# Shaping a nanobody against a bacterial nucleotidyltransferase domain protein

The target is a bacterial polymerase beta nucleotidyltransferase domain-containing protein: MKKVLLKVIKDVLDTHPDVIFAYLFGSFLESDRFRDVDIGIYIKQDKNPYVISSELKERISRNPEISGKFSADFFDIQILNEAPFYVIGRIMKEGFLVIDKDPDLRKDLVEKVSLKYRECAGILKETI

The starting nanobody is: EVQLVESGGGLVQAGGSLRLSCVASGIPYGSLAYAWYRQPPGNERDWVATIFKGIAVDADSVKGRFTVSRDNAKNTLYLQMNSLEPEDTATYYCWDQGEFIWGQGTLVTVSS

Backbone model:
């Protein structure tokens, strides 16, 4: 079931014109008994994130290979474009990169975030 | 300091096969995800495949021809490339997601 779901998610993300890159993260990666699927996506500039999130959830949940097994609210989409850098950094460090349509854009973002994330992670570990 | 070293590139005729390797030095092999990218001469870098704990996804352009795998005993990431085409000519890079680092690349040339 996980492999079929991964294939469906990748295919939907790949064909959506406004998705630039995407990661899977959270319990889906950690357990065979996951309760939801967390998807981090970076979208094209000047696009409505709520519309894109809704479209993605519906296209995934209605795919014939998994239809009736997972509702749209089983998928939790995190839009990365304006997320805090520690959120983006954790997803980029620990997530599963499943599509990348603009490697130069993603490389530039990774470079910016990696320095800030490493500094922030060090500070968080020293809290207490 | 962690460093990624790709190897296994070379000249091969169309229809041939190559296996690329990527070895991490300096820190024990421990990242959950690794990826392969490629940069054709004079073009931008393209994503090829990602592997996360033995589960792989790949770009449509290489679907069915390339296989990414890990050998934990050797701390090595592999890219098996079959049915090579001239369009696969590129410098191939591995990427360590957990460390946010790129390798220096290995050149693959596919002649027609």
């Amino acid at each position: 079931m996980k492999k079929v779901l991964l294939k469906v998610i990748k295919d939907v993300l790949d064909t959506h014109p406004d998705v630039i890159f995407a990661y899977l993260f959270g319990s889906f990666l950690e357990s065979d008994r996951f309760r939801d699927v967390d998807i981090g996506i970076y979208i094209k500039q000047d696009k409505n994130p709520y519309v894109i999130s809704s479209e993605l959830k519906e296209r995934i949940s209605r795919n014939p290979e998994i239809s009736g097994k997972f509702s749209a609210d089983f998928f939790d989409i995190q839009i990365l474009n304006e997320a805090p850098f520690y959120v983006i950094g954790r997803i980029m460090k620990e997530g599963f990169l499943v599509i990348d349509k603009d490697p130069d854009l993603r490389k530039d973002l990774v470079e910016k975030v990696s320095l800030k994330y490493r500094e922030c992670a060090g500070i968080l570990k020293e809290t207490i | 300091e962690v460093q990624l070293v790709e190897s296994g590139g070379g000249l091969v005729q169309a229809g041939g096969s190559l296996r690329l390797s990527c070895v991490a030095s300096g820190i024990p092999y421990g990242s959950l995800a690794y990826a392969w990218y490629r940069q054709p001469p004079g073009n931008e870098r393209d994503w090829v495949a990602t592997i996360f704990k033995g589960i792989a996804v790949d770009a449509d352009s290489v679907k069915g021809r390339f296989t990414v795998s890990r050998d934990n005993a050797k701390n090595t990431l592999y890219l098996q490339m079959n049915s090579l085409e001239p369009e696969d000519t590129a410098t191939y890079y591995c990427w360590d997601q957990g460390e946010f680092i790129w390798g220096q690349g290995t050149l693959v040339t596919v002649s027609s």

The site centres on a target strand running from Phe96 to Asp100. Around it lie helical residues, including Leu6, Lys10, Leu29, Met92, Lys93 and Val110. The nanobody meets this surface with CDR2, CDR3 and part of its framework. Both chains are numbered sequentially, without an antibody numbering scheme.

All structures and binding outcomes here are computer predictions, not measurements. Every mutation is in the nanobody, and each trial is compared with the current lead, initially the starting design.

## Trial 1

Gln97→Lys is predicted to diminish binding sharply. In CDR3, Gln97 hydrogen-bonds to the target backbone at Met92, Lys93 and Gly95. The variant has no reliable pose, plausibly because lysine's longer, charged side chain cannot reproduce the amide's bonding geometry.

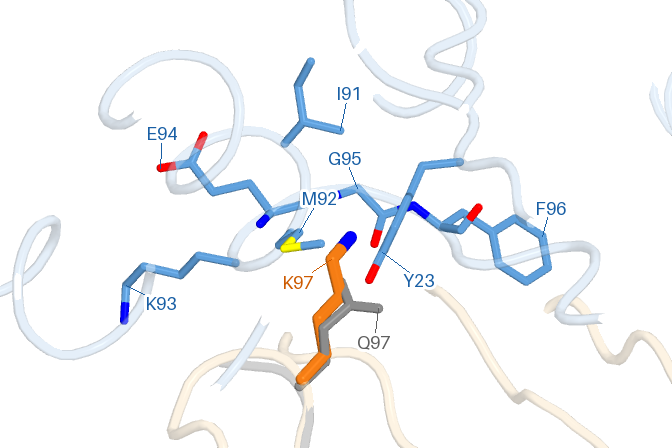
Gln97→Lys, overlaid on the earlier pose near target Met92, Lys93 and Gly95, with the old side chain gray, the new one orange and the target's residues blue. Throughout, dashed lines are the polar contacts of just the one model drawn; only those that persist from model to model count as bonds in the text.

## Trial 2

With Leu32→Tyr + Thr50→Leu + Val57→Ile + Gly98→Asp, the modelled interface deteriorates severely. In the lead, Thr50 and Val57 of CDR2 rest against the target strand, Gly98 bonds through its backbone to target Lys93, and Leu32 grazes target Glu94. All four replacements add bulk, but without a dependable pose none can be singled out.

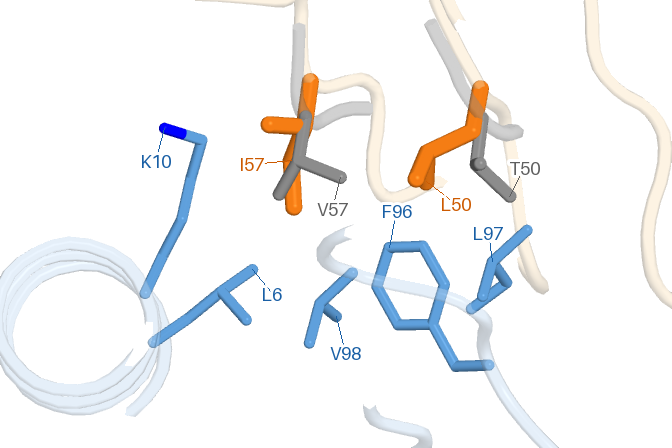
Val57→Ile and Thr50→Leu, overlaid on the earlier pose beside target Leu6, Lys10 and Phe96 to Val98.

## Trial 3

Thr50→Asn has a strongly negative predicted effect, and the binding position becomes uncertain. Threonine both contacts target Phe96 and Leu97 and hydrogen-bonds to the Leu97 backbone. Asparagine is also polar, so the result suggests that threonine's compact, branched shape matters too.

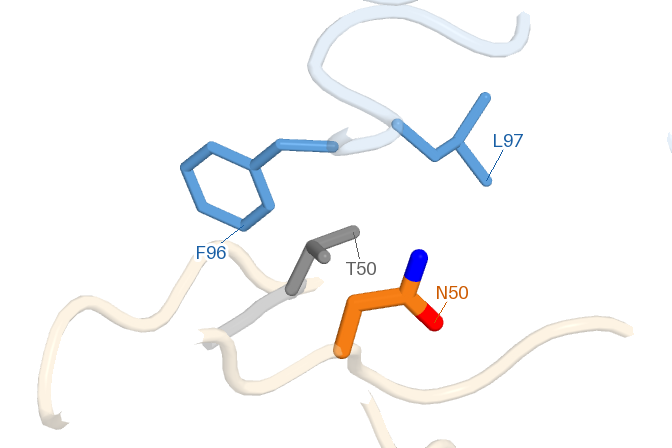
Thr50→Asn beside target Phe96 and Leu97.

## Trial 4

Ile55→Leu improves the modelled interface, and the variant becomes the current lead. Both CDR2 side chains lie against target Phe96, so the contacts do not explain the gain. Moving the branch point may let leucine sit more comfortably on the ring.

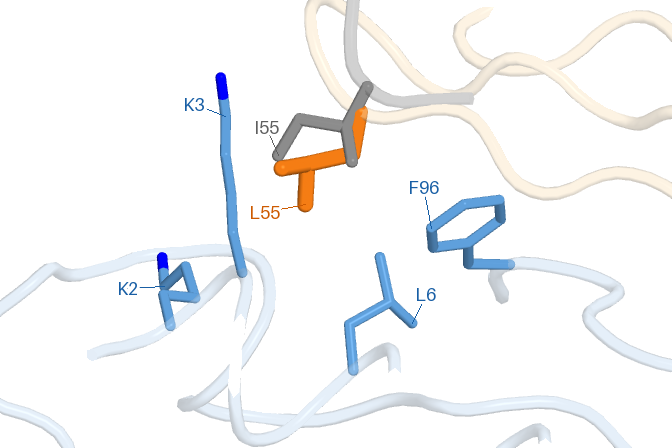
Ile55→Leu near target Lys3, Leu6 and Phe96.

## Trial 5

Leu55→Trp + Ala59→Glu + Gln97→Ile + Gly98→Trp is predicted to diminish binding greatly, and no clear pose emerges. Isoleucine cannot make Gln97's side-chain hydrogen bonds, and the tryptophans may crowd target Phe96 and Lys93. Ala59 only brushes target Lys10 in the lead. The individual contributions cannot be separated.

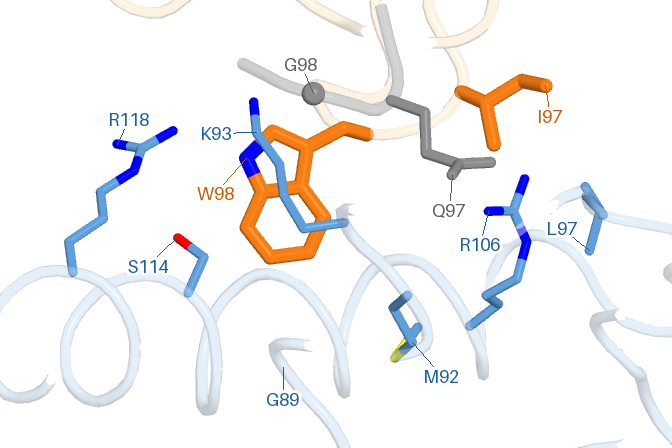
Gln97→Ile and Gly98→Trp near target Met92, Lys93 and Leu97.

## Trial 6

For Val57→Thr, the predicted effect is strongly negative. Valine nestles among target Leu6, Lys10, Phe96 and Val98, and threonine keeps these neighbours except Phe96. The two side chains are almost the same shape, so the likely cost is placing a hydroxyl in a largely nonpolar pocket.

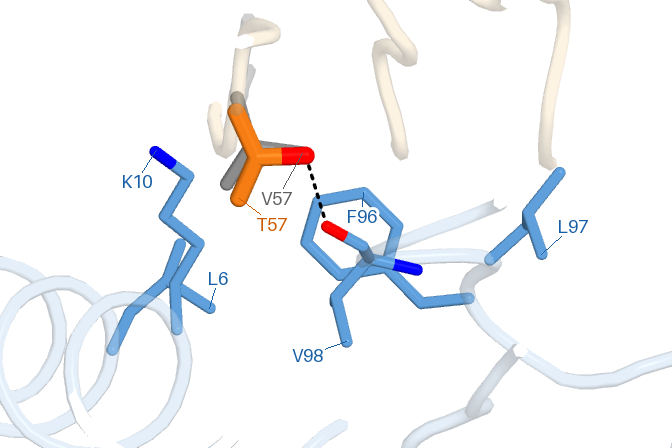
Val57→Thr among target Leu6, Lys10, Phe96 and Val98.

## Trial 7

The modelled interface deteriorates with Thr50→Gly + Phe52→Tyr + Leu55→Met + Val57→Leu. Tyr52 and Leu57 keep their predecessors' partners, while Met55 moves from target Phe96 to Leu6 and Leu29. Gly50 gives up threonine's packing and hydrogen bond, and the nanobody's Gln97 loses its bond to target Lys93. A looser hold on the strand is a plausible cause, though no mutation is isolated.

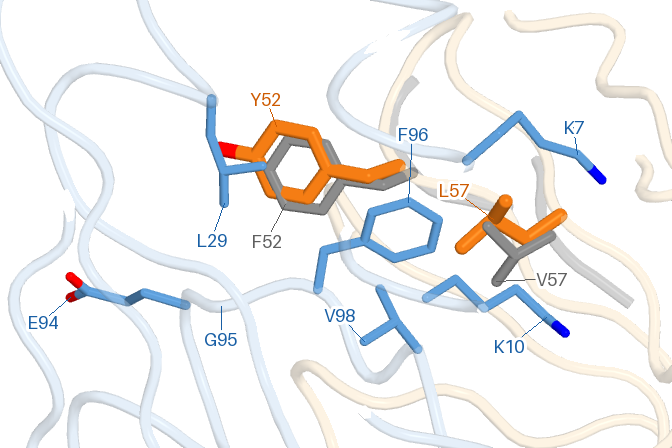
Val57→Leu and Phe52→Tyr near target Lys10, Leu29, Phe96 and Val98.

## Trial 8

Leu55→Phe is predicted to diminish binding. The ring keeps target Phe96 and also reaches Lys2 and Leu6, while the nanobody's Trp47 loses contact with target Lys10. Touching more residues is not necessarily a better fit, and a rigid ring may suit this spot less well than leucine.

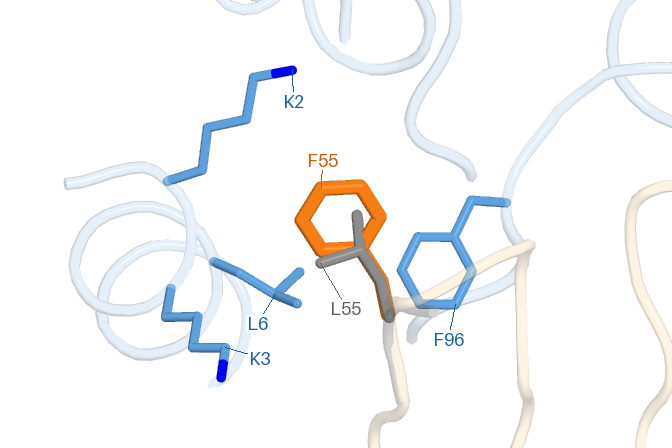
Leu55→Phe near target Lys2, Leu6 and Phe96.

## Trial 9

Ala33→Thr + Phe100→Glu makes the modelled interface deteriorate markedly. In CDR1, Thr33 turns a glancing contact with target Gly95 into a backbone hydrogen bond. In CDR3, Glu100 keeps target Val110 but trades packing on Met92, Lys93 and Ser114 for a salt bridge to Arg106.

The pose shifts, and framework Tyr37 loses its hold on target Asp100 and Pro103. The new bonds apparently do not repay that displacement.

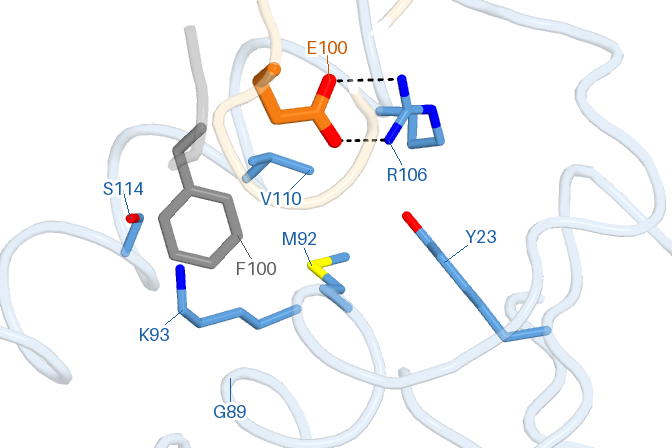
Phe100→Glu near target Met92, Lys93, Arg106 and Val110.

## Trial 10

The predicted effect of Phe52→Met + Val57→Ala is large and negative. Met52 retains target Leu29 and Phe96 but loses Gly95, and Ala57 no longer reaches target Leu6 or Phe96. The nanobody's Tyr37 also stops packing against target Asp100. An underfilled pocket at position 57 would fit trial 6, although either mutation could contribute.

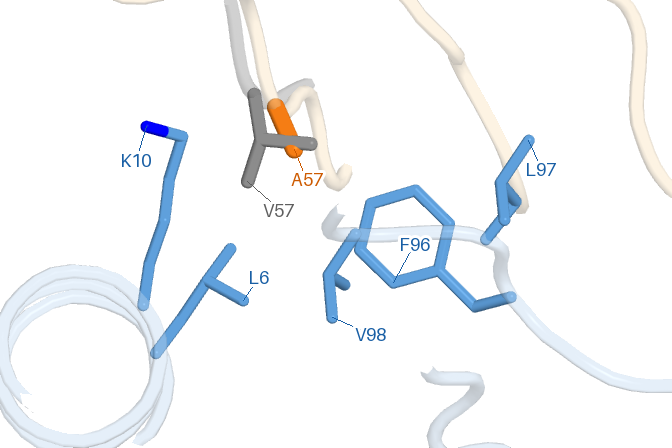
Val57→Ala among target Leu6, Lys10, Phe96 and Val98.

## Trial 11

Ala56→Met leaves predicted binding essentially unchanged and is not kept. Both residues only skim target Leu6 and Phe96, so the extra length seems to find nothing to fill. The nanobody's Trp47 again loses target Lys10, which suggests that this loss alone does not explain trial 8.

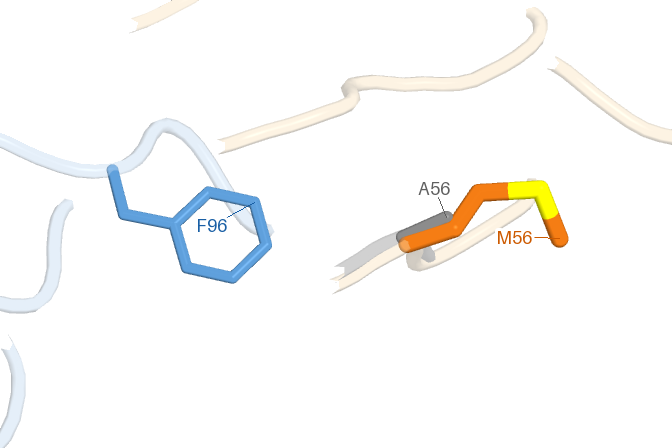
Ala56→Met near target Phe96.

## Trial 12

With Leu55→Met + Ala59→Ile, the predicted effect is neutral, and the lead stays. Met55 takes over leucine's contact with target Phe96, while Ile59, like alanine, hardly meets target Lys10. A flexible nonpolar chain appears acceptable at position 55, at least in this pairing.

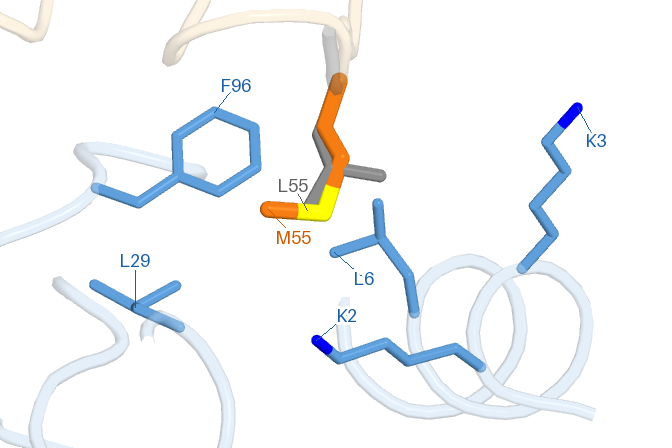
Leu55→Met near target Leu6, Leu29 and Phe96.

## Trial 13

Lys53→Arg + Asp58→Pro + Gly98→Pro + Phe100→Leu is predicted to diminish binding substantially. Arg53 stays peripheral, and Leu100 keeps only target Val110. The backbone hydrogen bonds from position 58 to target Lys10 and from position 98 to target Lys93 both disappear. Proline restricts the backbone and lacks an amide hydrogen, making those two mutations reasonable but unproven suspects.

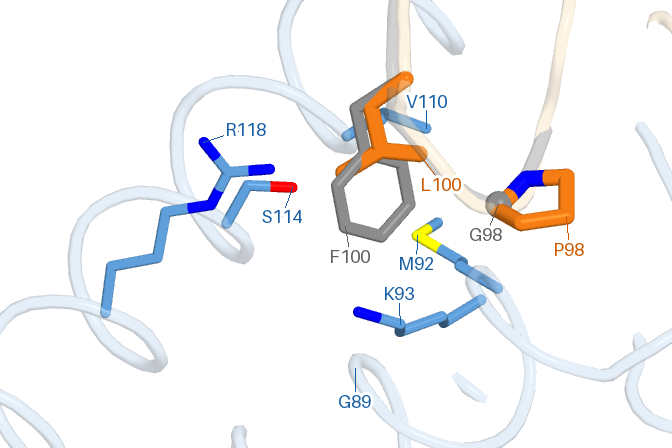
Phe100→Leu and Gly98→Pro near target Met92, Lys93 and Val110.

## Trial 14

Under Lys53→Val + Ala56→Ile + Asp58→Gln + Gln97→Met, the modelled interface deteriorates badly and has no settled pose. Positions 53 and 56 make little contact in the lead, and position 58 bonds through its backbone. Losing the Gln97 amide is therefore the most evident risk, though it is not tested alone here.

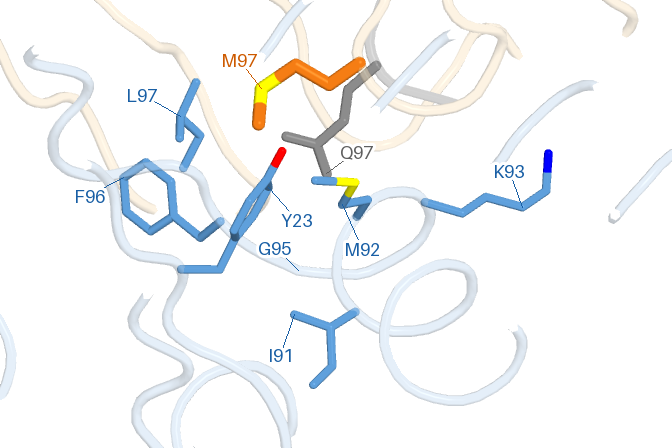
Gln97→Met, overlaid on the earlier pose near target Met92, Lys93 and Gly95.

## Trial 15

Phe52→Arg + Asp58→Tyr is predicted to boost binding, and both mutations enter the current lead. Arg52 preserves packing against target Leu29 and Phe96, while its charged tip forms a salt bridge with Glu30 and hydrogen bonds to the backbone of Glu94 and Gly95. The nanobody's Lys53 now pairs with target Glu30 as well.

Tyr58 keeps the backbone bond to target Lys10 and removes a negative charge. The new contacts point toward arginine, but the gain belongs to the pair.

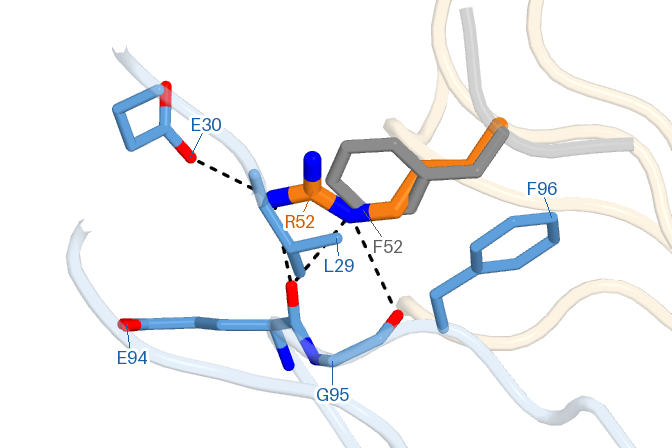
Phe52→Arg among target Leu29, Glu30, Glu94, Gly95 and Phe96.

## Trial 16

Gln97→Trp has a severely negative predicted effect, leaving no trustworthy pose. The bulky indole probably cannot fit where glutamine bonds to the backbone of target Met92, Lys93 and Gly95. As in trial 1, being able to donate a hydrogen bond is not enough.

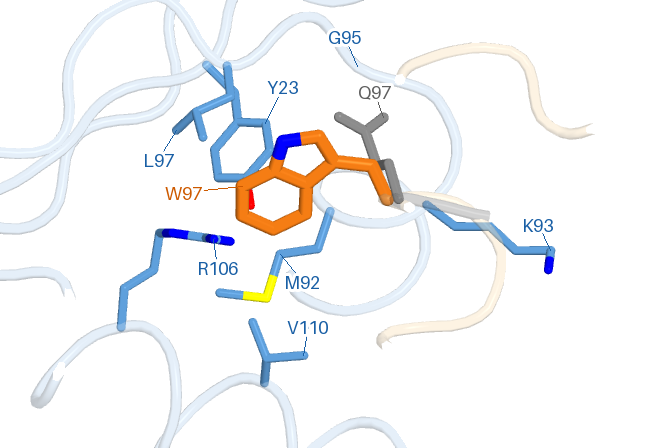
Gln97→Trp, overlaid on the earlier pose near target Met92, Lys93 and Gly95.

## Trial 17

Arg52→Leu + Val57→Phe is predicted to diminish binding steeply, and the model cannot place the nanobody with certainty. Leucine cannot make arginine's polar contacts with target Glu30, Glu94 and Gly95. Phenylalanine may also overfill the pocket between target Leu6 and Val98. Either or both could be responsible.

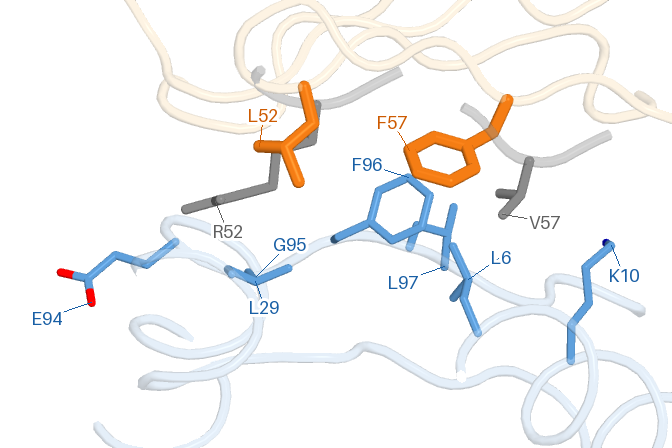
Arg52→Leu and Val57→Phe near target Leu6, Lys10, Leu29 and Phe96.

## Trial 18

With Tyr29→Phe + Ala33→Thr + Lys53→Arg + Phe100→Asp, the modelled interface improves, and all four mutations are carried forward. Thr33 gains a hydrogen bond to the backbone of target Gly95, and position 29 makes no lasting contact before or after. Arg53 drops the salt bridge to target Glu30, and the nanobody's Asp100 retains only target Val110. Its Gln97 loses packing but keeps its hydrogen bonds.

These mostly lost contacts do not explain the gain. Trial 9 also combines Thr33 with an acid at position 100, but here the nanobody's Tyr37 stays in place. The shorter acid or the different background may account for the contrast.

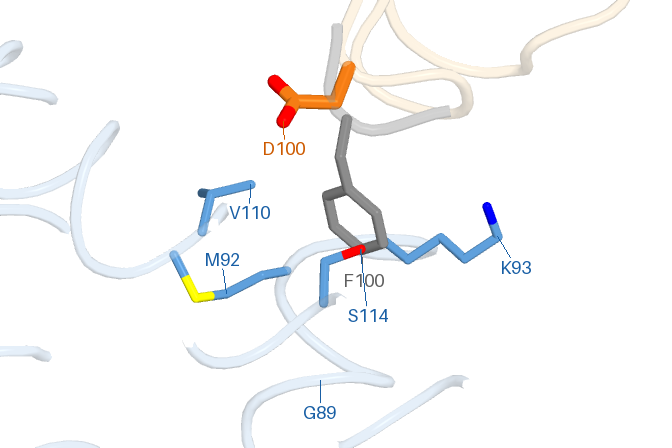
Phe100→Asp near target Met92, Lys93 and Val110.

## The resulting design

The best design overall comes from trial 18: EVQLVESGGGLVQAGGSLRLSCVASGIPFGSLTYAWYRQPPGNERDWVATIRRGLAVYADSVKGRFTVSRDNAKNTLYLQMNSLEPEDTATYYCWDQGEDIWGQGTLVTVSS

It carries Tyr29→Phe + Ala33→Thr + Phe52→Arg + Lys53→Arg + Ile55→Leu + Asp58→Tyr + Phe100→Asp. Its predicted binding is far better than the starting design's, and its interface is modelled with confidence.

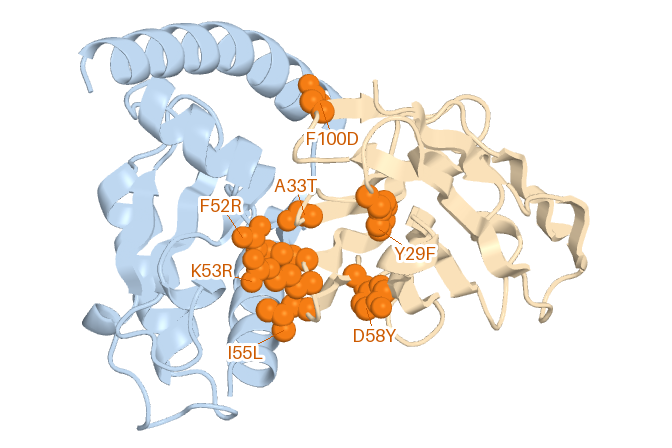
The final complex, with the target pale blue, the nanobody pale orange and the side chains that differ from the start shown as orange spheres.

## What this target wants from a binder

The predictions favor precise hydrogen bonding to the target backbone from Met92 to Leu97. Nanobody Gln97 and Thr50 are central, and every variant replacing either is predicted to bind worse. Thr33 and the backbone of Gly98 add to this network.

Around target Phe96, they favor modest aliphatic side chains: valine at nanobody position 57 and leucine at 55. Arginine suits position 52, where it can lie along target Leu29 and Phe96 and reach Glu30. Position 100 need not be aromatic, and positions 56 and 59 appear to offer little.

The framework also carries the modelled interface. Tyr37 bonds to target Asp100 and Arg106, Trp47 lies against target Val98 to Asp100, and Asp60 and Lys63 pair with target Lys10 and Asp11, respectively.

The predictions argue against a polar residue at nanobody position 57 and an aromatic ring at 55. Less directly, they caution against resizing Val57, putting proline at 58 or 98, or gaining a salt bridge at the price of displacing Tyr37.